The starting design is a 67-residue minibinder that lies mainly against the loops of a flavodoxin from Methanobrevibacter. Every structure and binding outcome here comes from a model, and none is a measurement.

Target sequence: MVNNLVAYFSCTGTSKNAAIKLANVVDGDLFEILPETPYSSDDLNYRNSESRNVKERDGKEIPKVSTKVNDINQYDTVYLVFPIWWYVAPKIINSFLEEYDLSGKRIVVSYTSGGSSLGNTIPELEPSAPGAEFISGVRFTSSDSEVDIKSKLNL

Starting binder: GVEEKLAKYIDDEELIKDFIDQVRELKKQGKNSIDDIVFARIVEYGFGPFFLTDEELKKAVAIVFND

The predicted pose of the binder on its target:
């Protein structure tokens, strides 16, 4: 039996809703990637060059994850679900990956966006999980059903 | 209709449909003001709307929200 983890990051629930649907499609265990310090609205103000999200983008702050997967080794595949921030994954995703030895695992990268593709997301994530196989997943739309997601994943 | 009004801001028909669905879903989630939907849409679908100013994004959200 292949065991799947569906790990998501969501500030206001959209990526969470996508992750729930994905977890149903792949019969995966759902896991929330939570920061040690919740993001405030000021932290998420992308217009302010001094906001936390910009500092994290620029590598000046490193977000820490407060949640922990119990026994990562049971999973053969880790599905990620997150919004695209600054054309890549939010840096908390790198922090999540860096907490585990994911060598030999498949990491399927799925996301929400206003229309952009993954861009440089996979190359920017790869150093955080050396030896893992990164796979382009799907761009979720809010209208995607579980059947639509299954189709997009070729399952 | 809503699609026609949005064509002034978004010139891709599939992106227009996605945008409508995104705003409607956020409203269903309990984001009950245009400003809350604009904020949530940016955070959950990407920082910096791809071709829109902040004012244009707010107007586009309003078109769907008020429909």
């Amino acid at each position: 039996m292949v065991n799947n983890l569906v790990a998501y990051f969501s500030c206001t629930g959209t990526s969470k809703n996508a992750a729930i649907k994905l977890a149903n499609v792949v019969d995966g265990d759902l896991f929330e990637i939570l920061p040690e310090t919740p993001y405030s609205s000021d932290d998420l103000n992308y217009r302010n060059s001094e906001s936390r999200n910009v500092k994290e983008r620029d590598g000046k702050e490193i977000p820490k994850v407060s949640t922990k997967v119990n026994d990562i080794n049971q999973y053969d595949t880790v599905y990620l679900v997150f919004p695209i921030w600054w054309y890549v994954a939010p840096k908390i995703i790198n922090s999540f990956l860096e907490e585990y030895d994911l060598s030999g695992k498949r990491i399927v990268v799925s996301y929400t966006s206003g229309g952009s593709s993954l861009g440089n997301t996979i190359p920017e994530l790869e150093p955080s999980a050396p030896g893992a196989e990164f796979i382009s997943g799907v761009r979720f739309t809010s209208s995607d059903s579980e059947v639509d997601i299954k189709s997009k994943l070729n399952l | 209709g809503v699609e026609e009004k949005l064509a002034k801001y978004i010139d891709d028909e599939e992106l227009i449909k996605d945008f409508i669905d995104q705003v409607r879903e956020l409203k269903k989630q309990g984001k009950n003001s245009i400003d809350d939907i604009v904020f949530a849409r940016i955070v959950e679908y990407g920082f910096g709307p791809f071709f829109l100013t902040d004012e244009e994004l707010k107007k586009a959200v309003a078109i769907v929200f008020n429909d």

On the binder's third helix, E44 hydrogen bonds into the target's S10 to S15 stretch, and Y45 lies against target T14, T112 and S113. Binder F39, I42, V43 and the loop residue F47 cover a greasier patch around target L44, Y46, W85 and W86. Farther out, binder D18 and D54 form salt bridges with target R139 and R47, respectively. Each trial alters the working design, meaning the best so far, and its swaps are kept only if the prediction improves.

Trial 1 is L15M/R41Q, which reduces predicted binding. Binder L15 only grazes target G114 and G115, and binder R41 grazes G114, yet the variant has no reliable pose. Such faint contacts don't explain the loss, and neither swap can be singled out.

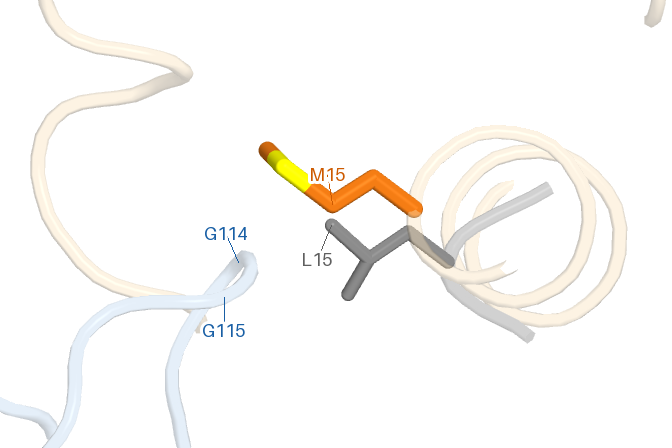
L15M near target G114 and G115, with the old side chain gray, the new one orange and target residues blue. Only one of the repeated predictions is pictured each time, with dashes for its possible hydrogen bonds; the text follows the consensus of the predictions, so the two can differ.

Trial 2 brings in D18Y, and the binder is essentially unchanged in modelled binding. The salt bridge to target R139 gives way to a tyrosine that hydrogen bonds to that arginine and rests against it and target G115. Binder Q22 also reaches the target's G114 backbone. It looks like an even trade, and D18 stays.

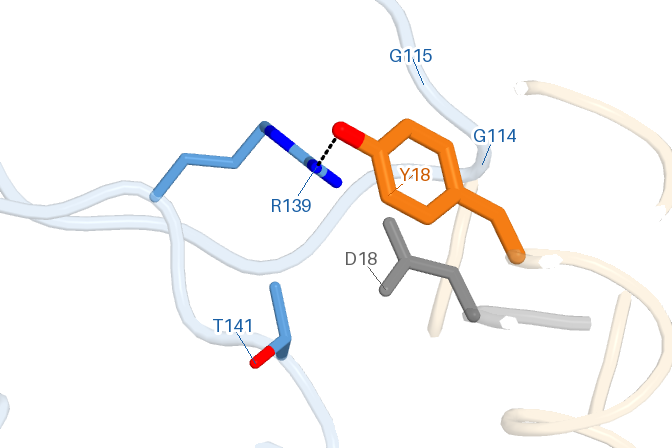
D18Y with target G114, G115, R139 and T141.

Trial 3 makes F47M, and the computed complex appears more stable than the working design. The phenylalanine sits against target Y46, N53, W85 and W86. Methionine keeps most of that packing, adds target L44, and forms backbone-to-backbone hydrogen bonds with target I84 and W86, while binder P49 gains a backbone bond to target Y87. A slimmer, flexible side chain probably lets the two main chains meet. F47M joins the working design.

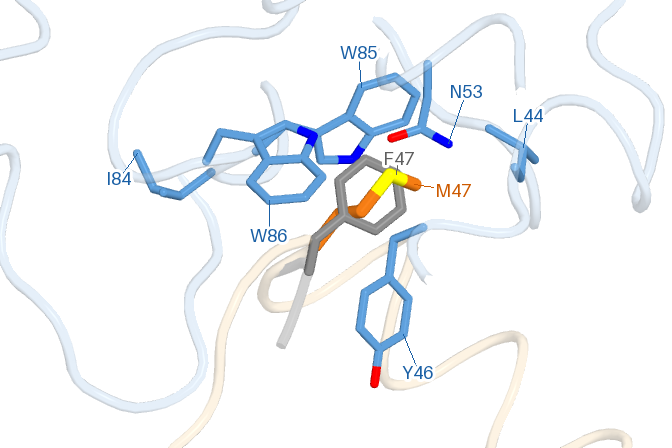
F47M among target L44, Y46, N53, I84, W85 and W86.

With L15S applied in trial 4, predicted binding is maintained. Serine gives up leucine's light touch on target G114 and G115, while binder Q22 and Q29 find hydrogen bonds to target G114 and T14. The leucine seems to contribute little directly, but with no gain the swap is dropped.

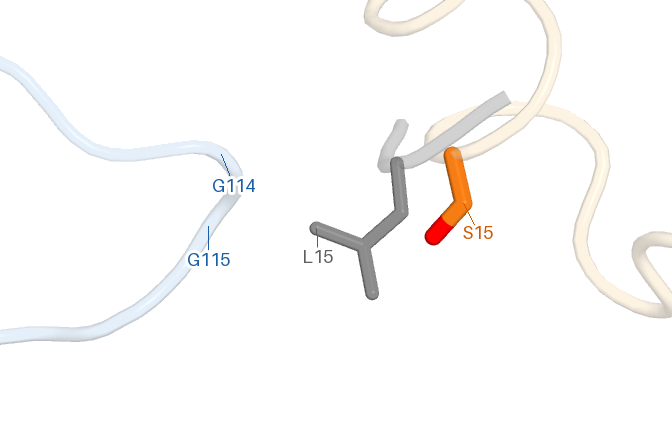
L15S beside target G114 and G115.

The F39M variant of trial 5 is expected to associate less readily than the working design. Its contacts shift from target S41 and L44 to L44 and N45. Binder K31 also loses its bond to target T12, and binder M47 slips off target L44 and N53. The broad, rigid ring may help seat this whole side of the binder.

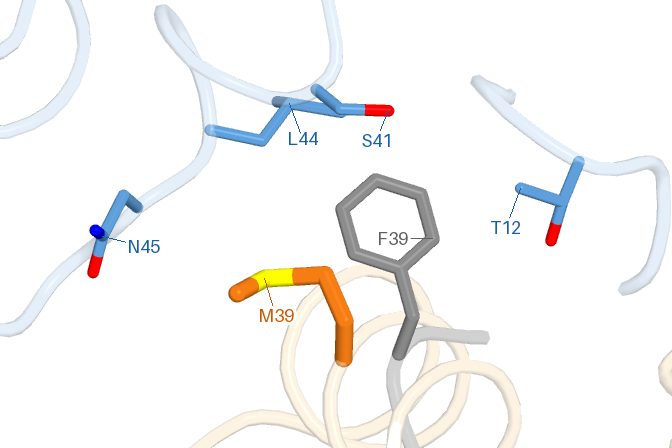
F39M with target T12, S41, L44 and N45.

In trial 6, P49A gives an interaction that keeps the modelled strength of the working design. Alanine still touches target Y87 but loses the backbone bond to it and the packing against target W86. New backbone bonds, from binder G46 to target I84 and from binder Q22 to target S142, may compensate. The proline stays.

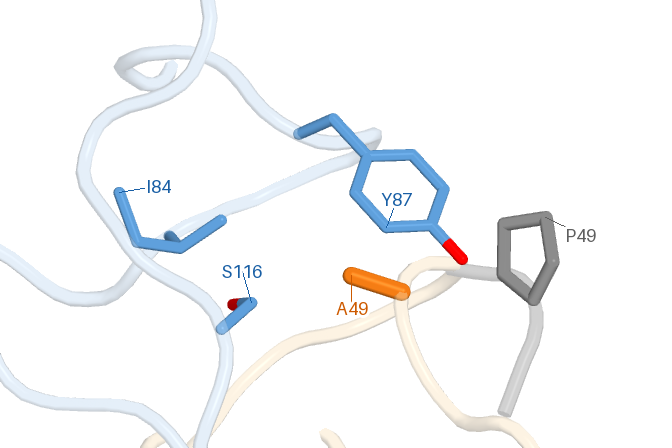
P49A near target I84, Y87 and S116, with the old binder laid onto the new pose.

Trial 7 lengthens two acids with D21E/D54E, and this lowers predicted binding. Binder E21 bonds to target S143 in place of the aspartate's backbone bond to S142. Binder E54 keeps both the hydrogen bond to target Y46 and the salt bridge to target R47. Longer side chains may cost more to hold still, but the contacts reveal no clear culprit.

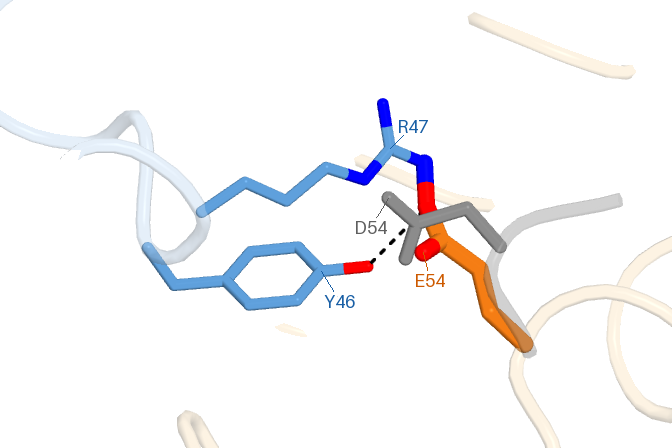
D54E facing target Y46 and R47.

Carrying K31E, the binder in trial 8 is about level with the working design in computed binding. The lysine's hydrogen bond to the target's T12 backbone fades to a glancing contact, and binder A40 settles against T12. Since even a charge reversal is tolerated, that bond is probably dispensable. The swap isn't kept.

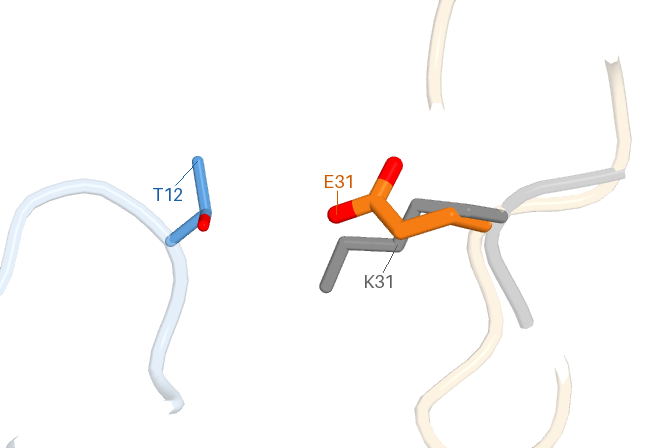
K31E next to target T12.

With L15I/F39Q in trial 9, the modelled complex appears less stable, and no dependable pose emerges. Glutamine puts a polar amide where the ring covered target S41 and L44, which would fit the setback with F39M. However, isoleucine's branched side chain could also disturb the binder's second helix, so the blame remains open.

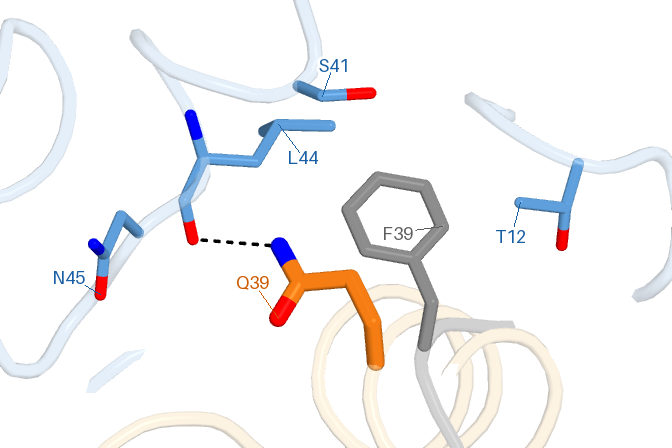
F39Q with target T12, S41, L44 and N45.

With F39K applied in trial 10, binding is predicted to fall. The lysine finds no lasting contact with the target, so the packing against target S41 and L44 is gone. As both methionine and lysine fall short, this spot seems to want a flat, nonpolar ring more than a long chain.

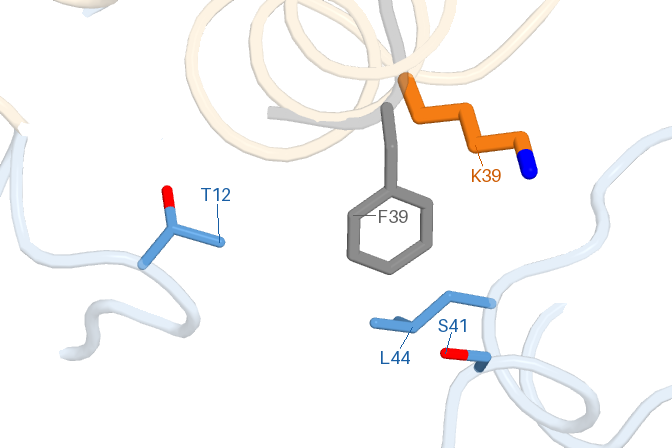
F39K near target T12, S41 and L44.

Trial 11's D18W variant is expected to bind less readily than the working design. Tryptophan lies against target G115 and R139, as tyrosine did, but replaces the salt bridge with no hydrogen bond to the arginine. Despite new contacts elsewhere, binder D21 loses its bond to target S142, and binder M47 leaves target L44 and N53. The larger ring may nudge the binder out of its seat.

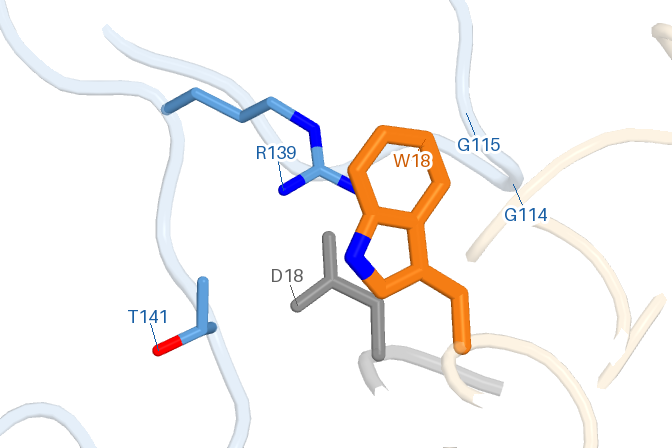
D18W with target G114, G115, R139 and T141.

In trial 12, the interaction made by V43E loses a great deal of predicted strength, and the model cannot place the binder with confidence. Valine nestles against target C11 and L44 while its backbone bonds to target W85. Glutamate would put a longer, charged group in that nonpolar niche, where shedding its water is probably too costly.

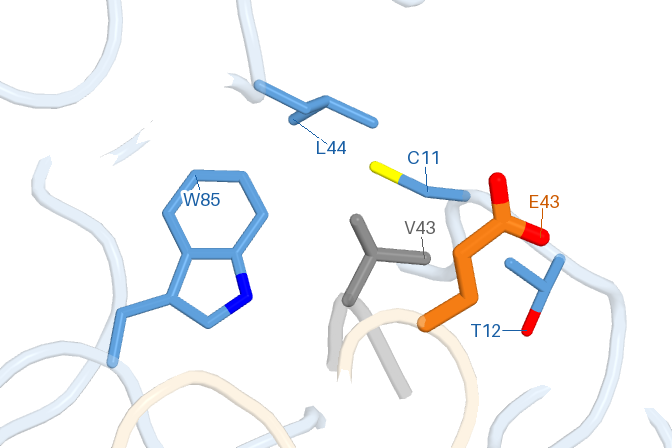
V43E among target C11, T12, L44 and W85.

Trial 13 combines E44Q/D54W, which sharply reduces computed binding and leaves no trustworthy pose. Binder E44 normally bonds to the side chains of target S10, T12 and S15 and the backbone of C11, T12, G13 and S15. Such a cradle of donors suits a carboxylate better than a neutral amide. But tryptophan also removes the charge that pairs with target R47, so either swap could be responsible.

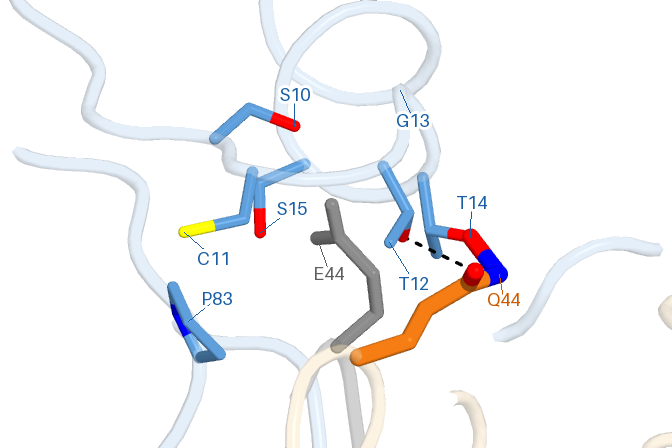
E44Q against target S10 to S15 and P83.

Carrying Q22H/P49M, the binder in trial 14 shows no real change in predicted binding. Binder H22 bonds to target T14 and touches S142, where glutamine made only fleeting contact. Binder M49 rests on target I84 and Y87, giving up proline's W86 contact and backbone bond to Y87. Other peripheral contacts come and go, and neither swap is kept.

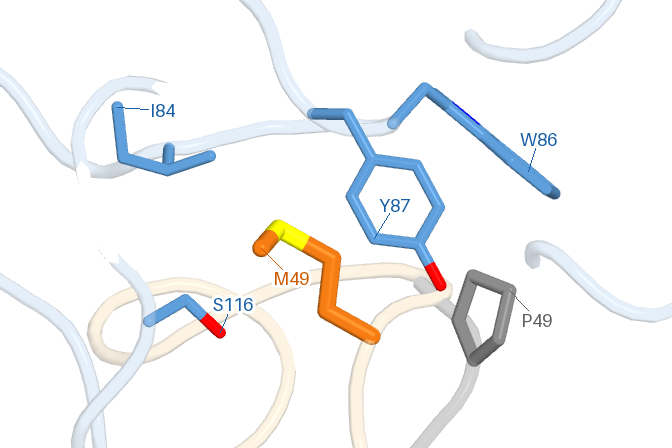
P49M near target I84, W86, Y87 and S116, with the old binder laid onto the new pose.

With G48P in trial 15, the computed complex appears far more stable than the working design. Glycine merely brushes target Y46 and W86, whereas proline packs against both and against Y87. Binder P49 shifts onto target Y46, giving up its W86 contact and its backbone bond to Y87. Proline rings sit well on aromatic faces, and replacing glycine probably stiffens the loop too. The working design now carries F47M/G48P.

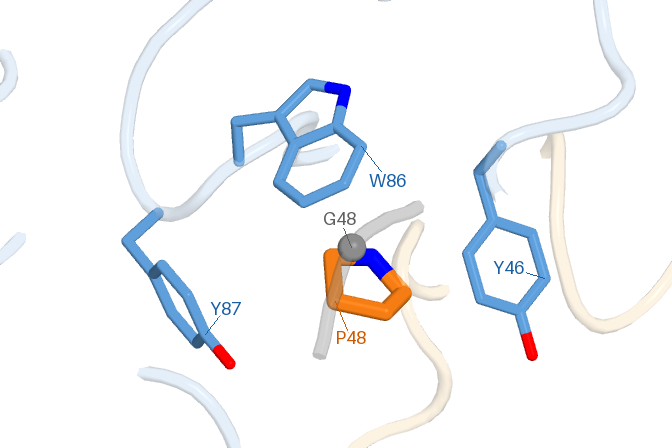
G48P with target Y46, W86 and Y87.

With E44D/Y45F applied in trial 16, modelled binding is greatly reduced. The shorter acid still enters the target's loop and bonds to the T14 backbone, but loses its bonds to target S15. Binder F45 keeps tyrosine's backbone bond to target G114 and most of its packing, but lacks the hydroxyl and no longer touches target S142. This trial alone can't divide the cost between them.

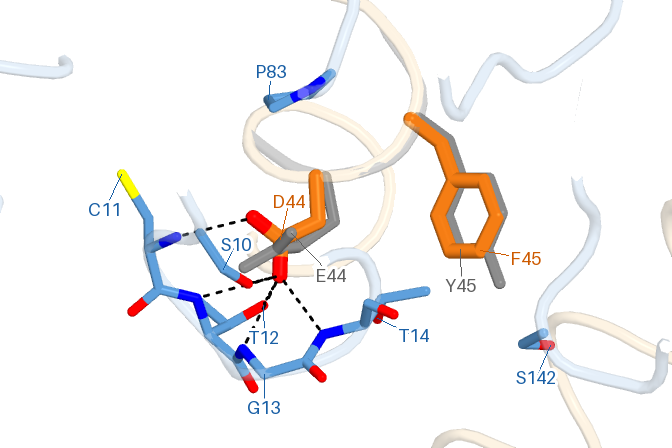
E44D/Y45F with target S10 to T14, P83 and S142.

The Q22E variant of trial 17 is expected to associate about as readily as the working design. It keeps the backbone bond to target S142 and adds a salt bridge to target R139. That arginine already pairs with binder D18, so another acid may have little to offer. Q22 stays.

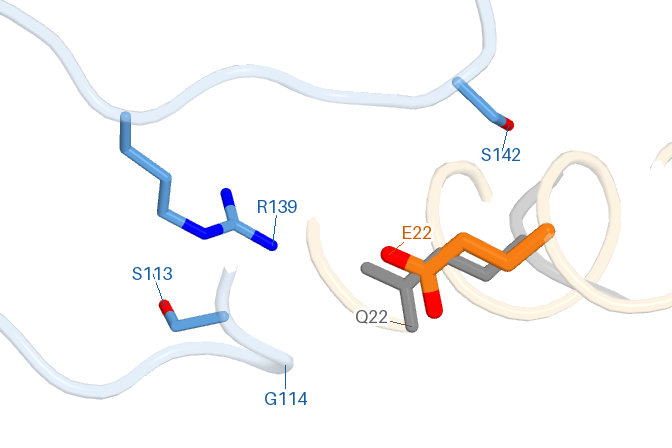
Q22E near target S113, G114, R139 and S142.

In trial 18, E44D on its own loses predicted strength against the working design. Aspartate again bonds to much of the target's loop but misses S15, and binder Y45 loses its packing against target T112. Charge is unchanged, so glutamate's extra reach seems to matter. The drop is smaller than in trial 16, suggesting that Y45F adds a penalty, at least alongside D44.

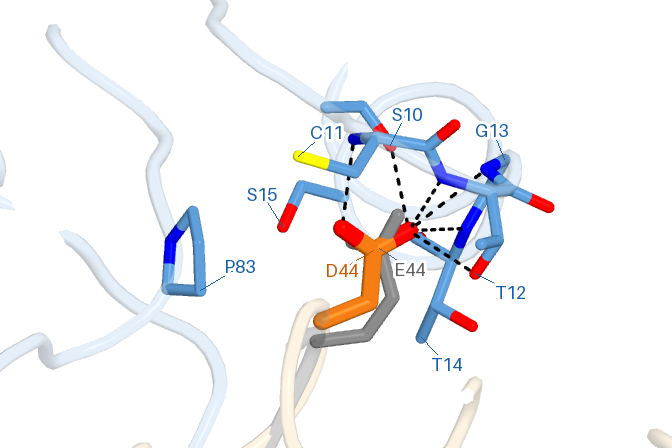
E44D against target S10 to S15 and P83.

Trial 19 pairs D18Y/F51P, which boosts predicted binding. Binder Y18 gives up the salt bridge to target R139 and lies against target G115 and T141, and binder L15 also settles on G115. Binder F51 hardly reaches target G114, and proline makes no stable contact, so any benefit from it probably comes through loop shape. D18Y alone was neutral on an earlier background and F51P is untested alone, so credit goes to the pair, and both are kept.

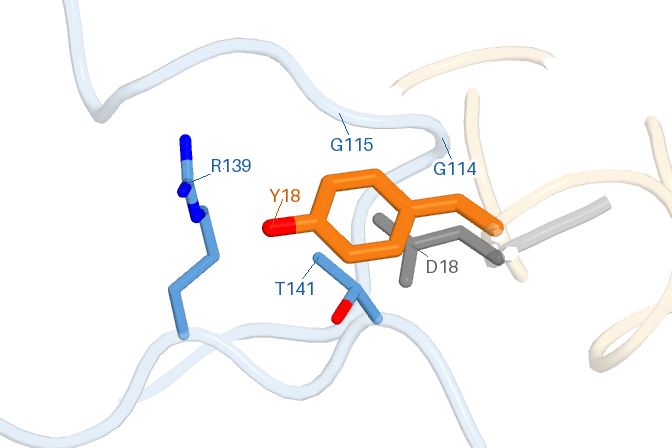
D18Y with target G114, G115, R139 and T141.

The best design overall is therefore D18Y/F47M/G48P/F51P, with a confidently modelled interface and far better predicted binding than the start.

Final binder: GVEEKLAKYIDDEELIKYFIDQVRELKKQGKNSIDDIVFARIVEYGMPPFPLTDEELKKAVAIVFND

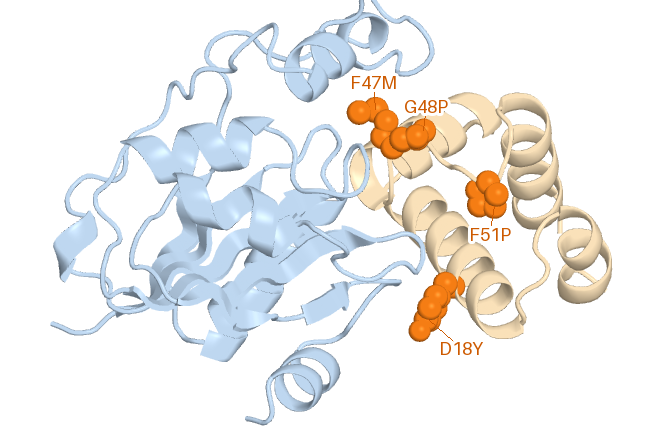
The whole final complex, with the target pale blue, the binder pale orange and side chains that differ from the start as orange spheres.

For this target, the predictions favor an anchoring acid with nonpolar packing beside it. Binder position 44 does best as glutamate, long enough to bond across target S10 to S15, with Y45 retained against target T14, T112 and S113. Position 43 suits a compact hydrophobe next to target L44, and position 39 a phenylalanine over target S41 and L44.

The predicted gains come mostly from the binder loop facing target Y46 and I84 to Y87. They favor a flexible methionine at 47, whose backbone pairs with the target's, and a proline at 48 against the aromatic rings. Tyrosine at 18 with proline at 51 adds a further gain. Binder D54 is worth keeping opposite target R47, though it was never changed alone.

Binder positions 15, 22, 31 and 49 tolerate some swaps, but new polar contacts at the rim bring little on their own. The predictions argue against a charge at 43, a shorter acid at 44, a flexible or charged replacement for the ring at 39, and tryptophan at 18.